Side-chain changes in a nanobody modelled against SdpR

An arginine on a β-strand, the last of three in a row, was the most distinctive residue of the site on SdpR, a bacterial transcriptional repressor. All structures and binding outcomes here came from computation, and none was measured in the lab.

Target sequence: MARSPTTADAFAAIAEPRRREILGILAGGIGEAAERDVTWIVEELGWPQPQVSKHLGVLRKVGLVSVVRKGRRRMYSLNGEELRPVYEWVKAYERYWDHQLKRIKDRAEQMERESSLKERSSHSGRT

Starting nanobody: QVQLQESGGGLVQAGGSLRLSCAASGTTISNNESGWYRQAPGKEREFVATIDWDGLTFYADSVKGRFTISRDNAKNTVYLQMNSLKPEDTAVYYCAVDVFGQGPPPSYLDYWGQGTQVTVSS

In silico complex, binder last:
């Protein structure tokens, strides 16, 4: 029962491609453009309003978007910090990625040393 | 044609309760945002509460904890339960529905009821 909002909630929410698109267009906004109402989102994506509203509801319930009332409109914005469980999960695989990059770097440096030695040998042979 | 009819207003003593009803026709309230606004004499109309299709509610700070908005989809009716009423709650209460139109461009059309008087005596 004491299950806190978890990585599973965030991952379940973003598993749906359409929810990722909504997050993407909300992430593009700065300042006043960081908040968008449903009419803007519907126009931007070209989806039926019930579909947009359904996905916004899911995103709100898991905490990935916030909604506030401004005038007569509900304004939605991204809670980027709430993606931290996804970020931390992906980051745990950074060790693997760093290992692959190190292998690529080491190989590139070896090839550069080998090329330098060949170049020196070639210059010496010309005398 | 969208029509909204409020009922349930009246005179009540401070500390009392009332339940307002707003019956809608010409639109399905479960697809839209519905709400209550109020206007006291000599004042601008002010927001009280709203509920949307997802059931998300917002309340004005002055009524939070005392008023509850709800919806009965089968009756196409939105309610405002008003508890712990104060003389400051005296106003004409209006039901409003924001009907979403998905034309180019998408927009909302606002519809209002005729209002129902709530008078809270001390």
């Amino acid at each position: 029962m004491a299950r806190s909002p978890t990585t599973a909630d965030a991952f379940a929410a973003i598993a749906e491609p359409r929810r990722r698109e909504i997050l993407g267009i909300l992430a593009g906004g700065i300042g006043e453009a960081a908040e968008r109402d449903v009419t803007w989102i519907v126009e931007e994506l070209g989806w039926p309003q019930p579909q947009v509203s359904k996905h916004l509801g899911v995103l709100r319930k898991v905490g990935l978007v916030s909604v506030v009332r401004k005038g007569r409109r509900r304004m939605y914005s991204l809670n980027g910090e709430e993606l931290r469980p996804v970020y931390e999960w992906v980051k745990a695989y950074e060790r693997y990625w760093d290992h692959q990059l190190k292998r690529i770097k080491d190989r590139a440096e070896q090839m550069e040393r080998e090329s330098s030695l060949k170049e020196r040998s070639s210059h010496s042979g010309r005398t | 044609q969208v029509q909204l009819q409020e009922s349930g207003g009246g005179l009540v003593q401070a500390g009392g309760s009332l339940r307002l009803s707003c019956a809608a026709s010409g639109t399905t309230i479960s697809n839209n945002e519905s709400g209550w606004y109020r206007q006291a004499p000599g004042k601008e109309r002010e927001f009280v509460a709203t509920i949307d299709w997802d059931g998300l509610t917002f309340y004005a700070d002055s009524v939070k904890g005392r008023f509850t908005i709800s919806r009965d989809n089968a009756k196409n009716t939105v309610y405002l339960q008003m508890n712990s009423l104060k003389p400051e709650d005296t106003a004409v209460y209006y039901c409003a529905v924001d009907v979403f139109g998905q034309g180019p461009p998408p927009s909302y059309l606002d519809y209002w009821g005729q209002g129902t008087q709530v008078t809270v005596s001390s």

Residues were numbered sequentially along each chain, without an antibody numbering scheme. Each candidate was built on the best design so far, the working design, and compared with it.

1. The candidate changing binder tryptophan 53 to glutamate, in CDR2, underperformed the starting design in predicted binding. A large aromatic ring had given way to an acid, but neither version could be placed reliably on the target, so contacts offered no explanation. The change was dropped.

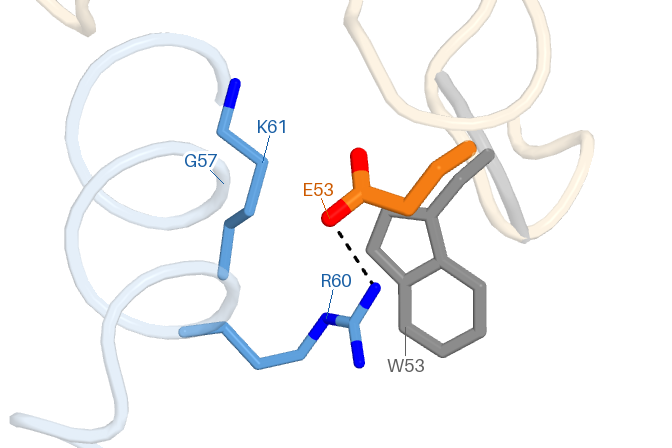
Tryptophan 53 to glutamate near target Gly57, Arg60 and Lys61, with the old side chain gray, the new one orange and target residues blue. Each close-up shows one of several predicted models, with close polar atoms joined by dashes; the text follows the consensus of the predictions, so the two can differ.

2. With phenylalanine 58 to glutamate in CDR2 and aspartate 98 to glutamine in CDR3, modelled binding was likely worse than at the start. The pair removed a ring and moved a negative charge between loops. The binder's position stayed uncertain and neither change could be singled out. Both were discarded.

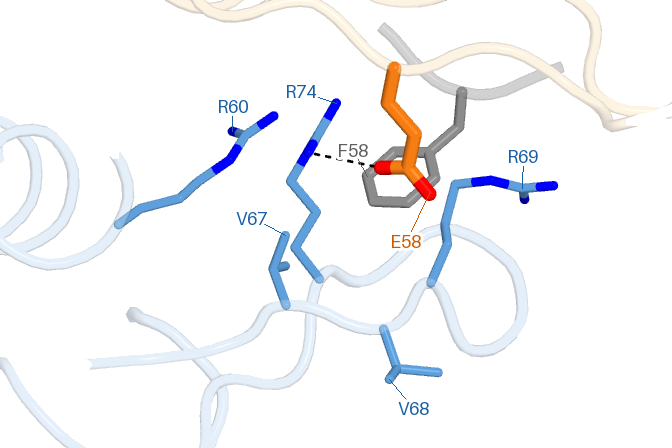
Phenylalanine 58 to glutamate, with target Val67, Val68, Arg69 and Arg74.

3. For proline 106 to serine, in CDR3, the direction of predicted binding was downward. Serine allows a backbone more freedom than proline, but with no dependable model of either complex the cause remained unknown. The starting sequence stayed the working design.

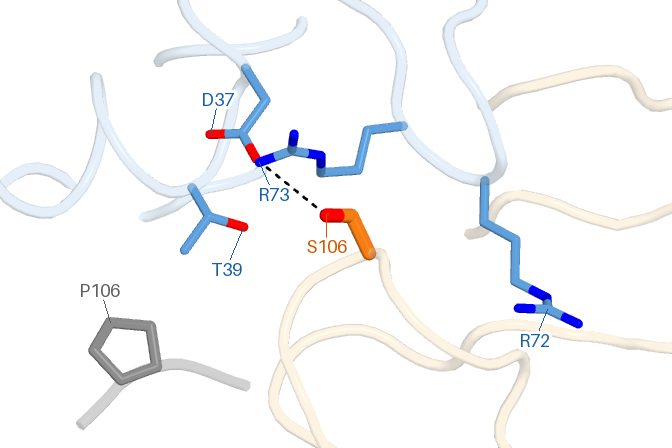
Proline 106 to serine, with target Asp37, Thr39, Arg72 and Arg73.

4. Threonine 57 to isoleucine in CDR2, together with aspartate 98 to phenylalanine in CDR3, appeared to boost computed binding. The nanobody now took up a credible position, with its Ile57 grazing target Arg74 and its Phe98 lying against Arg72 in a target loop. An aromatic face suits the flat, charged end of arginine, so the ring may have helped, although the two changes were not separated. Both entered the working design.

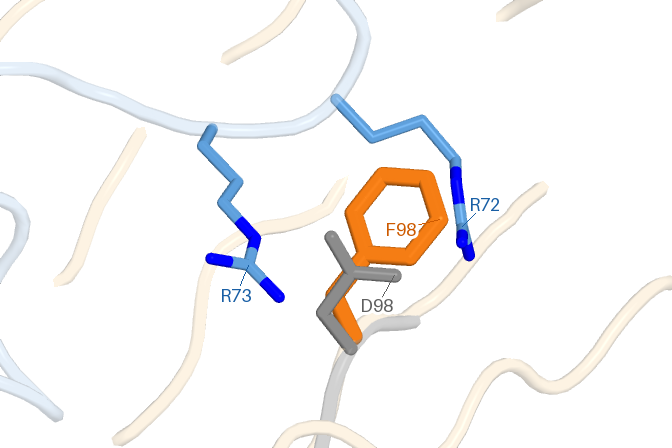
Aspartate 98 to phenylalanine, with target Arg72 and Arg73.

5. On changing proline 106 to aspartate, the modelled grip on the target loosened greatly. The binder's proline had rested on Thr39, Val42 and Glu43 of a target helix, and the candidate had no reliable placement. Aspartate may have been repelled by Glu43. Since neutral serine had also fared worse, on the starting sequence, the loss of proline's rigid, nonpolar ring was a plausible shared cause. Proline was retained.

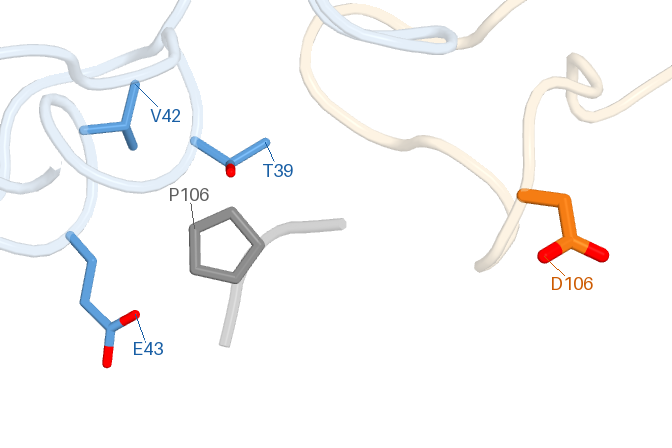
Proline 106 to aspartate, with target Thr39, Val42 and Glu43.

6. With phenylalanine 100 to glutamine and aspartate 110 to tryptophan, both in CDR3, the binder was predicted to bind far more loosely. Its Phe100 had covered target Thr39, Val42 and Gln49, while its Asp110 had formed a salt bridge with target Arg72. Losing either the nonpolar cover or the charge pair could have explained why the complex became uncertain. Neither change was kept.

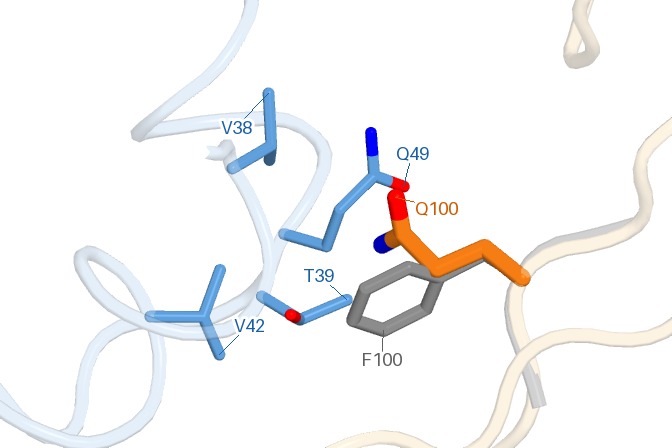
Phenylalanine 100 to glutamine, with target Val38, Thr39, Val42 and Gln49.

7. The candidate combining leucine 56 to asparagine in CDR2 with serine 107 to aspartate in CDR3 fell far short of the working design in predicted binding. Binder Leu56 had leaned on target Arg60 and Val67 and made a backbone hydrogen bond to Arg74, whereas binder Ser107 had only brushed target Thr39. No convincing arrangement remained. Polar asparagine was perhaps a poor partner for valine, but the added acid could also have contributed. Both were rejected.

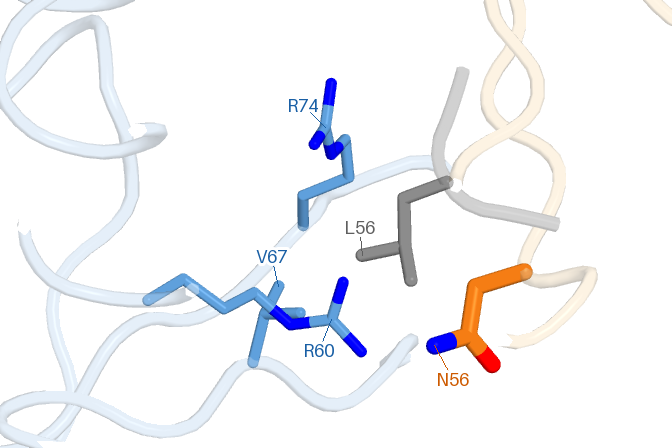
Leucine 56 to asparagine, with target Arg60, Val67 and Arg74.

8. For glutamate 33 to threonine in CDR1 and isoleucine 51 to phenylalanine in CDR2, computed binding was likely much worse. Binder Glu33 had lain along target Arg74 and formed a salt bridge with it, while binder Ile51 had made only glancing contact there. Short, neutral threonine could not replace that charge pair, and the bulkier ring may have disturbed CDR2. The candidate lacked a trustworthy placement and was set aside.

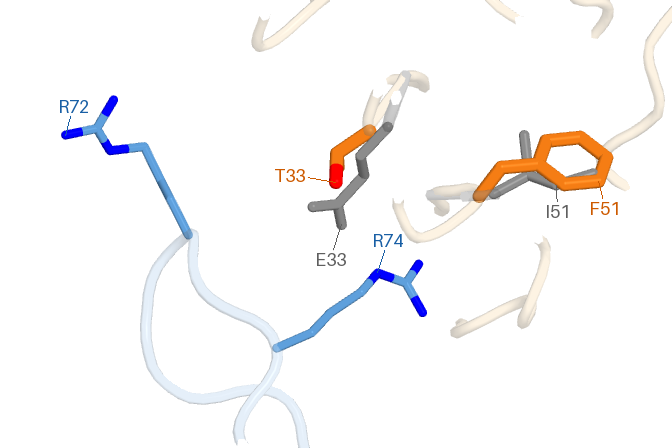
Glutamate 33 to threonine and isoleucine 51 to phenylalanine, with target Arg72 and Arg74.

9. Phenylalanine 58 to leucine sent predicted binding sharply downward. The binder's ring had spread across Val67, Val68, Arg69 and Arg74 on the target's strands, and without it the binding position was unresolved. Leucine is also nonpolar, so this surface probably called for a broad, flat side chain. That reading also fitted the earlier decline with glutamate in a paired change. Phenylalanine stayed.

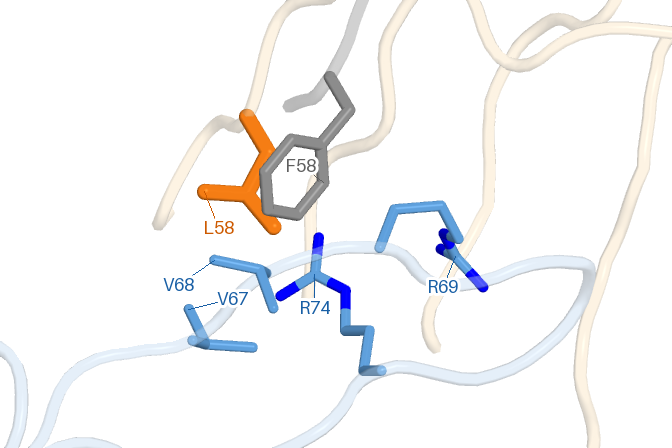
Phenylalanine 58 to leucine, with target Val67, Val68, Arg69 and Arg74.

10. Proline 105 to arginine with serine 107 to leucine, both in CDR3, appeared to compromise modelled binding severely. The original binder residues had only skimmed target Glu43 and Thr39, respectively, and such light contacts did not explain why the candidate could no longer be placed. An altered loop shape was one possibility, as was unwelcome positive charge near an arginine-rich site. The pair was dropped.

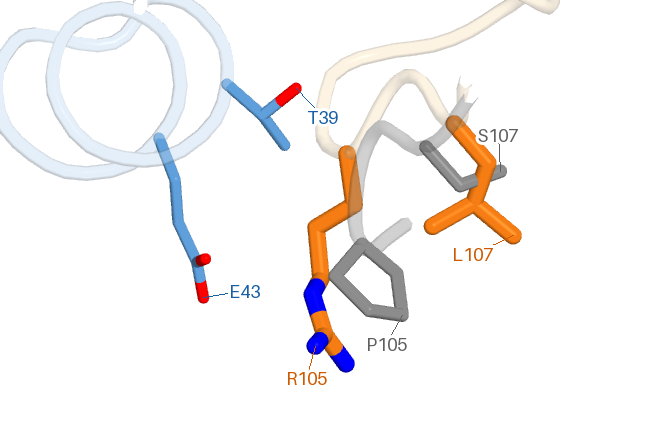
Proline 105 to arginine and serine 107 to leucine, with target Thr39 and Glu43.

11. When glutamate 33 to threonine was paired with tryptophan 53 to threonine, the predicted grip loosened markedly. The binder gave up the acid that had paired with target Arg74 and the large ring that had rested on target Val38 and Ser53, and no well-defined complex emerged. Both candidates carrying Thr33 had now fared badly, which suggested that the salt bridge mattered, although neither isolated it. The working design was unchanged.

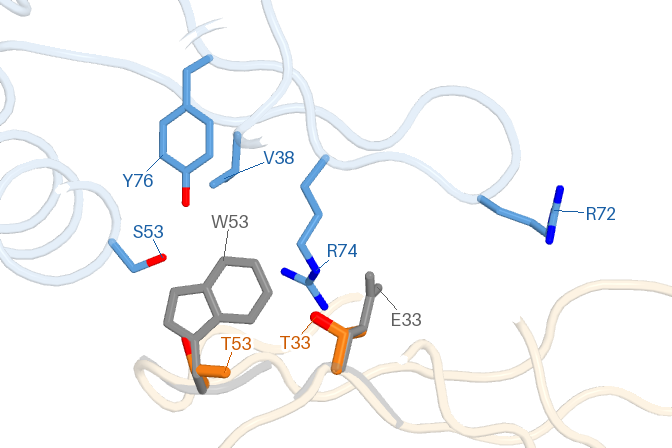
Glutamate 33 to threonine and tryptophan 53 to threonine, with target Val38, Ser53, Arg74 and Tyr76.

12. With aspartate 110 to tyrosine alone, the binder was expected to hold the target much more loosely. The binder's aspartate had paired with target Arg72, and the tyrosine version found no dependable position. Taken with the earlier tryptophan candidate, this suggested that the position needed a small, negatively charged side chain, for which an aromatic ring was no substitute. Aspartate was kept.

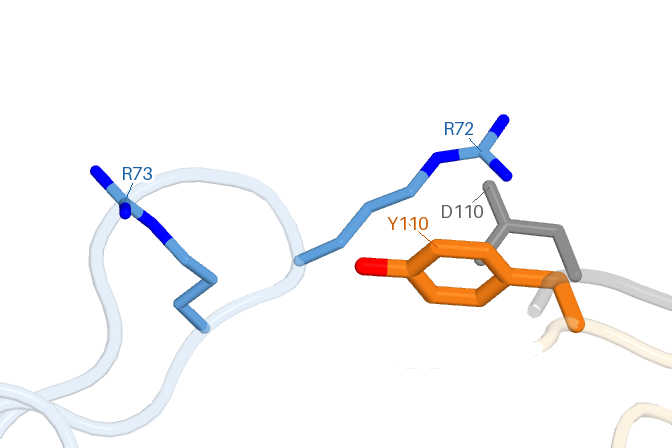
Aspartate 110 to tyrosine, with target Arg72 and Arg73.

13. The candidate changing aspartate 54 to alanine, in CDR2, trailed the working design by a wide margin in predicted binding. Binder Asp54 had made salt bridges to both Arg60 and Lys61 on a target helix. Alanine's methyl group could offer these charges nothing, which probably explained why the modelled complex became unreliable. The change was discarded.

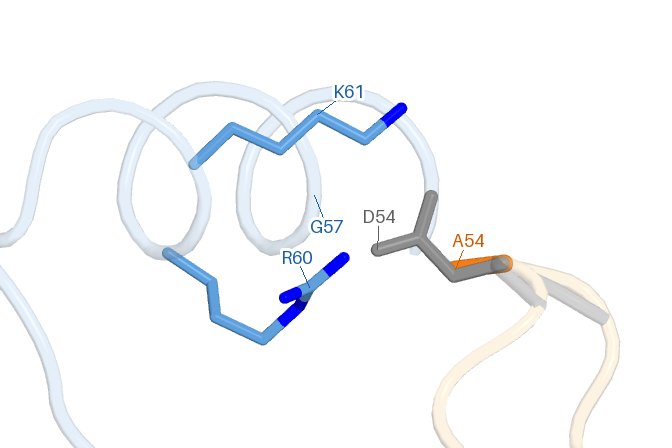
Aspartate 54 to alanine, with target Gly57, Arg60 and Lys61.

14. For leucine 56 to phenylalanine, modelled binding was likely better than that of the working design. The new binder residue kept the packing on target Arg60 and Val67 and the backbone hydrogen bond to Arg74. Elsewhere, binder Gln102 gained hydrogen bonds to the backbone of target Trp47 and Gln49, while binder Phe98 lost its packing on Arg72. The ring may have covered the arginine and valine more fully, though the gain could also have come from the shift in CDR3. Phe56 was carried forward.

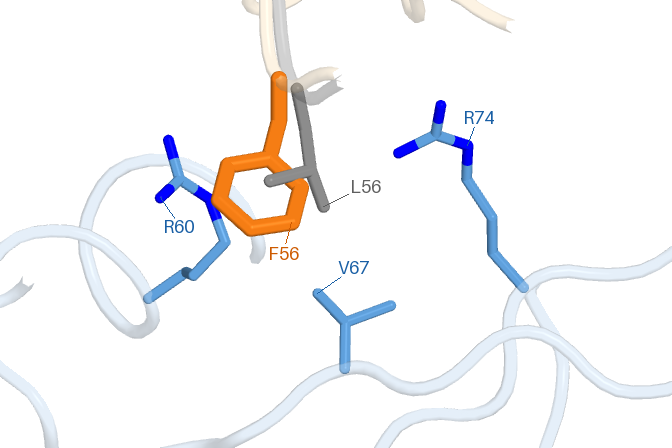
Leucine 56 to phenylalanine, with target Arg60, Val67 and Arg74.

15. For phenylalanine 100 to isoleucine, the direction of predicted binding was steeply upward. The binder's phenylalanine had by then been touching target Val38, Thr39, Val42 and Gln49, and isoleucine kept these partners except Val42. Binder Asp54 also settled against target Gly57, and binder Phe98 returned to Arg72. The more compact nonpolar side chain may have let the whole nanobody seat more closely. Ile100 joined the working design.

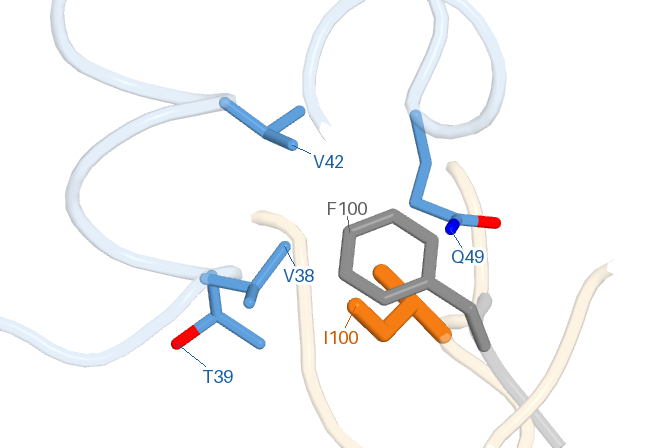
Phenylalanine 100 to isoleucine, with target Val38, Thr39, Val42 and Gln49.

16. Phenylalanine 56 to tyrosine appeared to be neutral for computed binding. Like phenylalanine, the binder's tyrosine lay on target Arg60 and Val67 and kept the backbone hydrogen bond to Arg74. The added hydroxyl found no new partner, so the shared ring was probably the useful part. The working design retained phenylalanine.

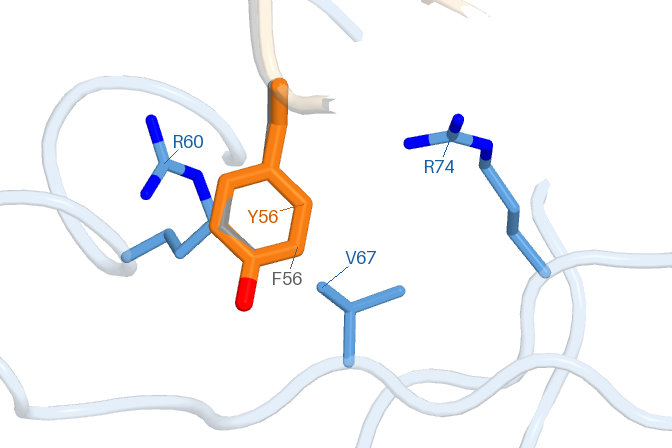
Phenylalanine 56 to tyrosine, with target Arg60, Val67 and Arg74.

17. With phenylalanine 56 to glutamine and phenylalanine 58 to glutamate, the modelled grip slackened drastically. The two binder rings had together covered target Arg60, Val67, Val68, Arg69 and Arg74, and their removal left the placement uncertain. Even an acid offered to nearby arginines did not compensate, presumably because this patch needed nonpolar cover. The separate effects were unknown, and both changes were rejected.

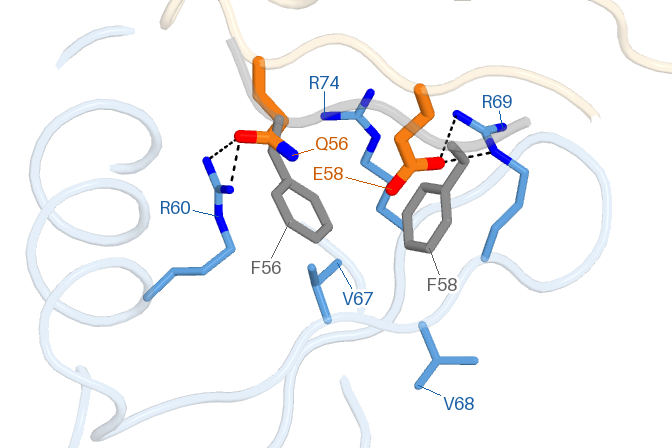
Phenylalanine 56 to glutamine and phenylalanine 58 to glutamate, with target Arg60, Val67, Val68, Arg69 and Arg74.

18. With isoleucine 100 to leucine, the binder was predicted to bind far more loosely. Its isoleucine had fitted against target Val38, Thr39 and Gln49, whereas the leucine candidate could not be positioned with confidence. The two are isomers, so shape was the likely issue, with isoleucine branching closer to the backbone. Larger phenylalanine had supported a complex, however, and the contacts did not explain why leucine could not. Isoleucine stayed.

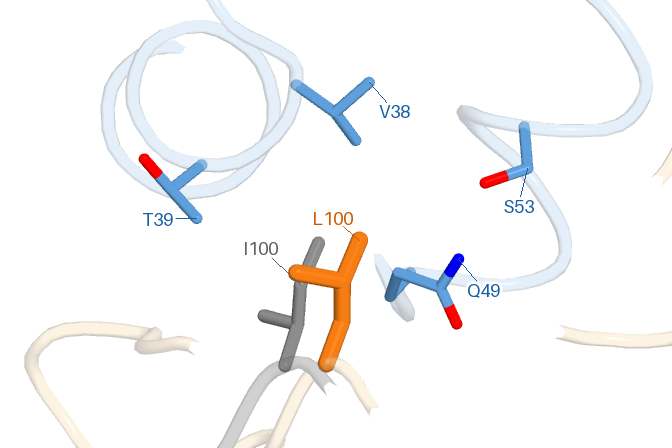
Isoleucine 100 to leucine, with target Val38, Thr39, Gln49 and Ser53.

The best design overall was candidate 15, which differed from the start at Phe56, Ile57, Phe98 and Ile100. Its predicted binding was far better than the start's, and its modelled interface was moderately confident.

Final nanobody: QVQLQESGGGLVQAGGSLRLSCAASGTTISNNESGWYRQAPGKEREFVATIDWDGFIFYADSVKGRFTISRDNAKNTVYLQMNSLKPEDTAVYYCAVFVIGQGPPPSYLDYWGQGTQVTVSS

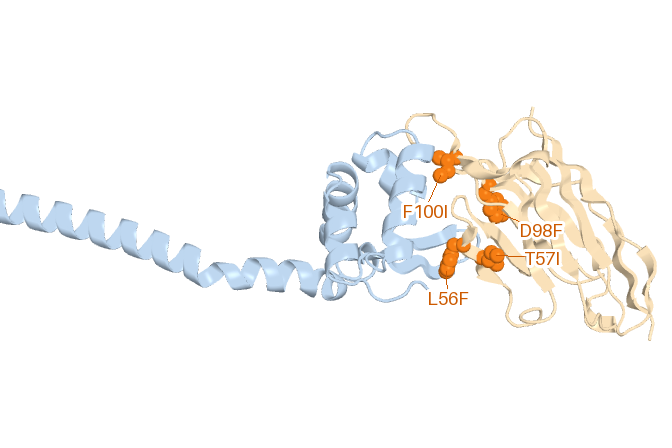
The whole final complex, with the target pale blue, the binder pale orange and the side chains that differ from the start as orange spheres.

The predictions favored a binder that met this target's basic residues with both acids and rings. Target Arg74 was central, with salt bridges from binder Glu33 and Asp52 and hydrogen bonds from Thr50 and Phe56. Binder Asp54 paired with target Arg60 and Lys61, and binder Asp110 with target Arg72 and Arg73. Replacing either acid alone was predicted to be very costly.

Aromatic side chains were preferred at binder positions 56, where phenylalanine and tyrosine served alike, and 58, over the target's strands. Binder Trp53 covered target Val38, Ser53 and Tyr76, while binder Phe98 joined framework Tyr37 and Trp112 around target Arg72, though these were not isolated in a confident complex. On the helical patch around target Thr39 and Val42, the models favored isoleucine at binder position 100 and proline at 106. They argued against removing the paired acids, putting polar groups on the packing surfaces, or treating leucine as a safe stand-in for Phe58 or Ile100.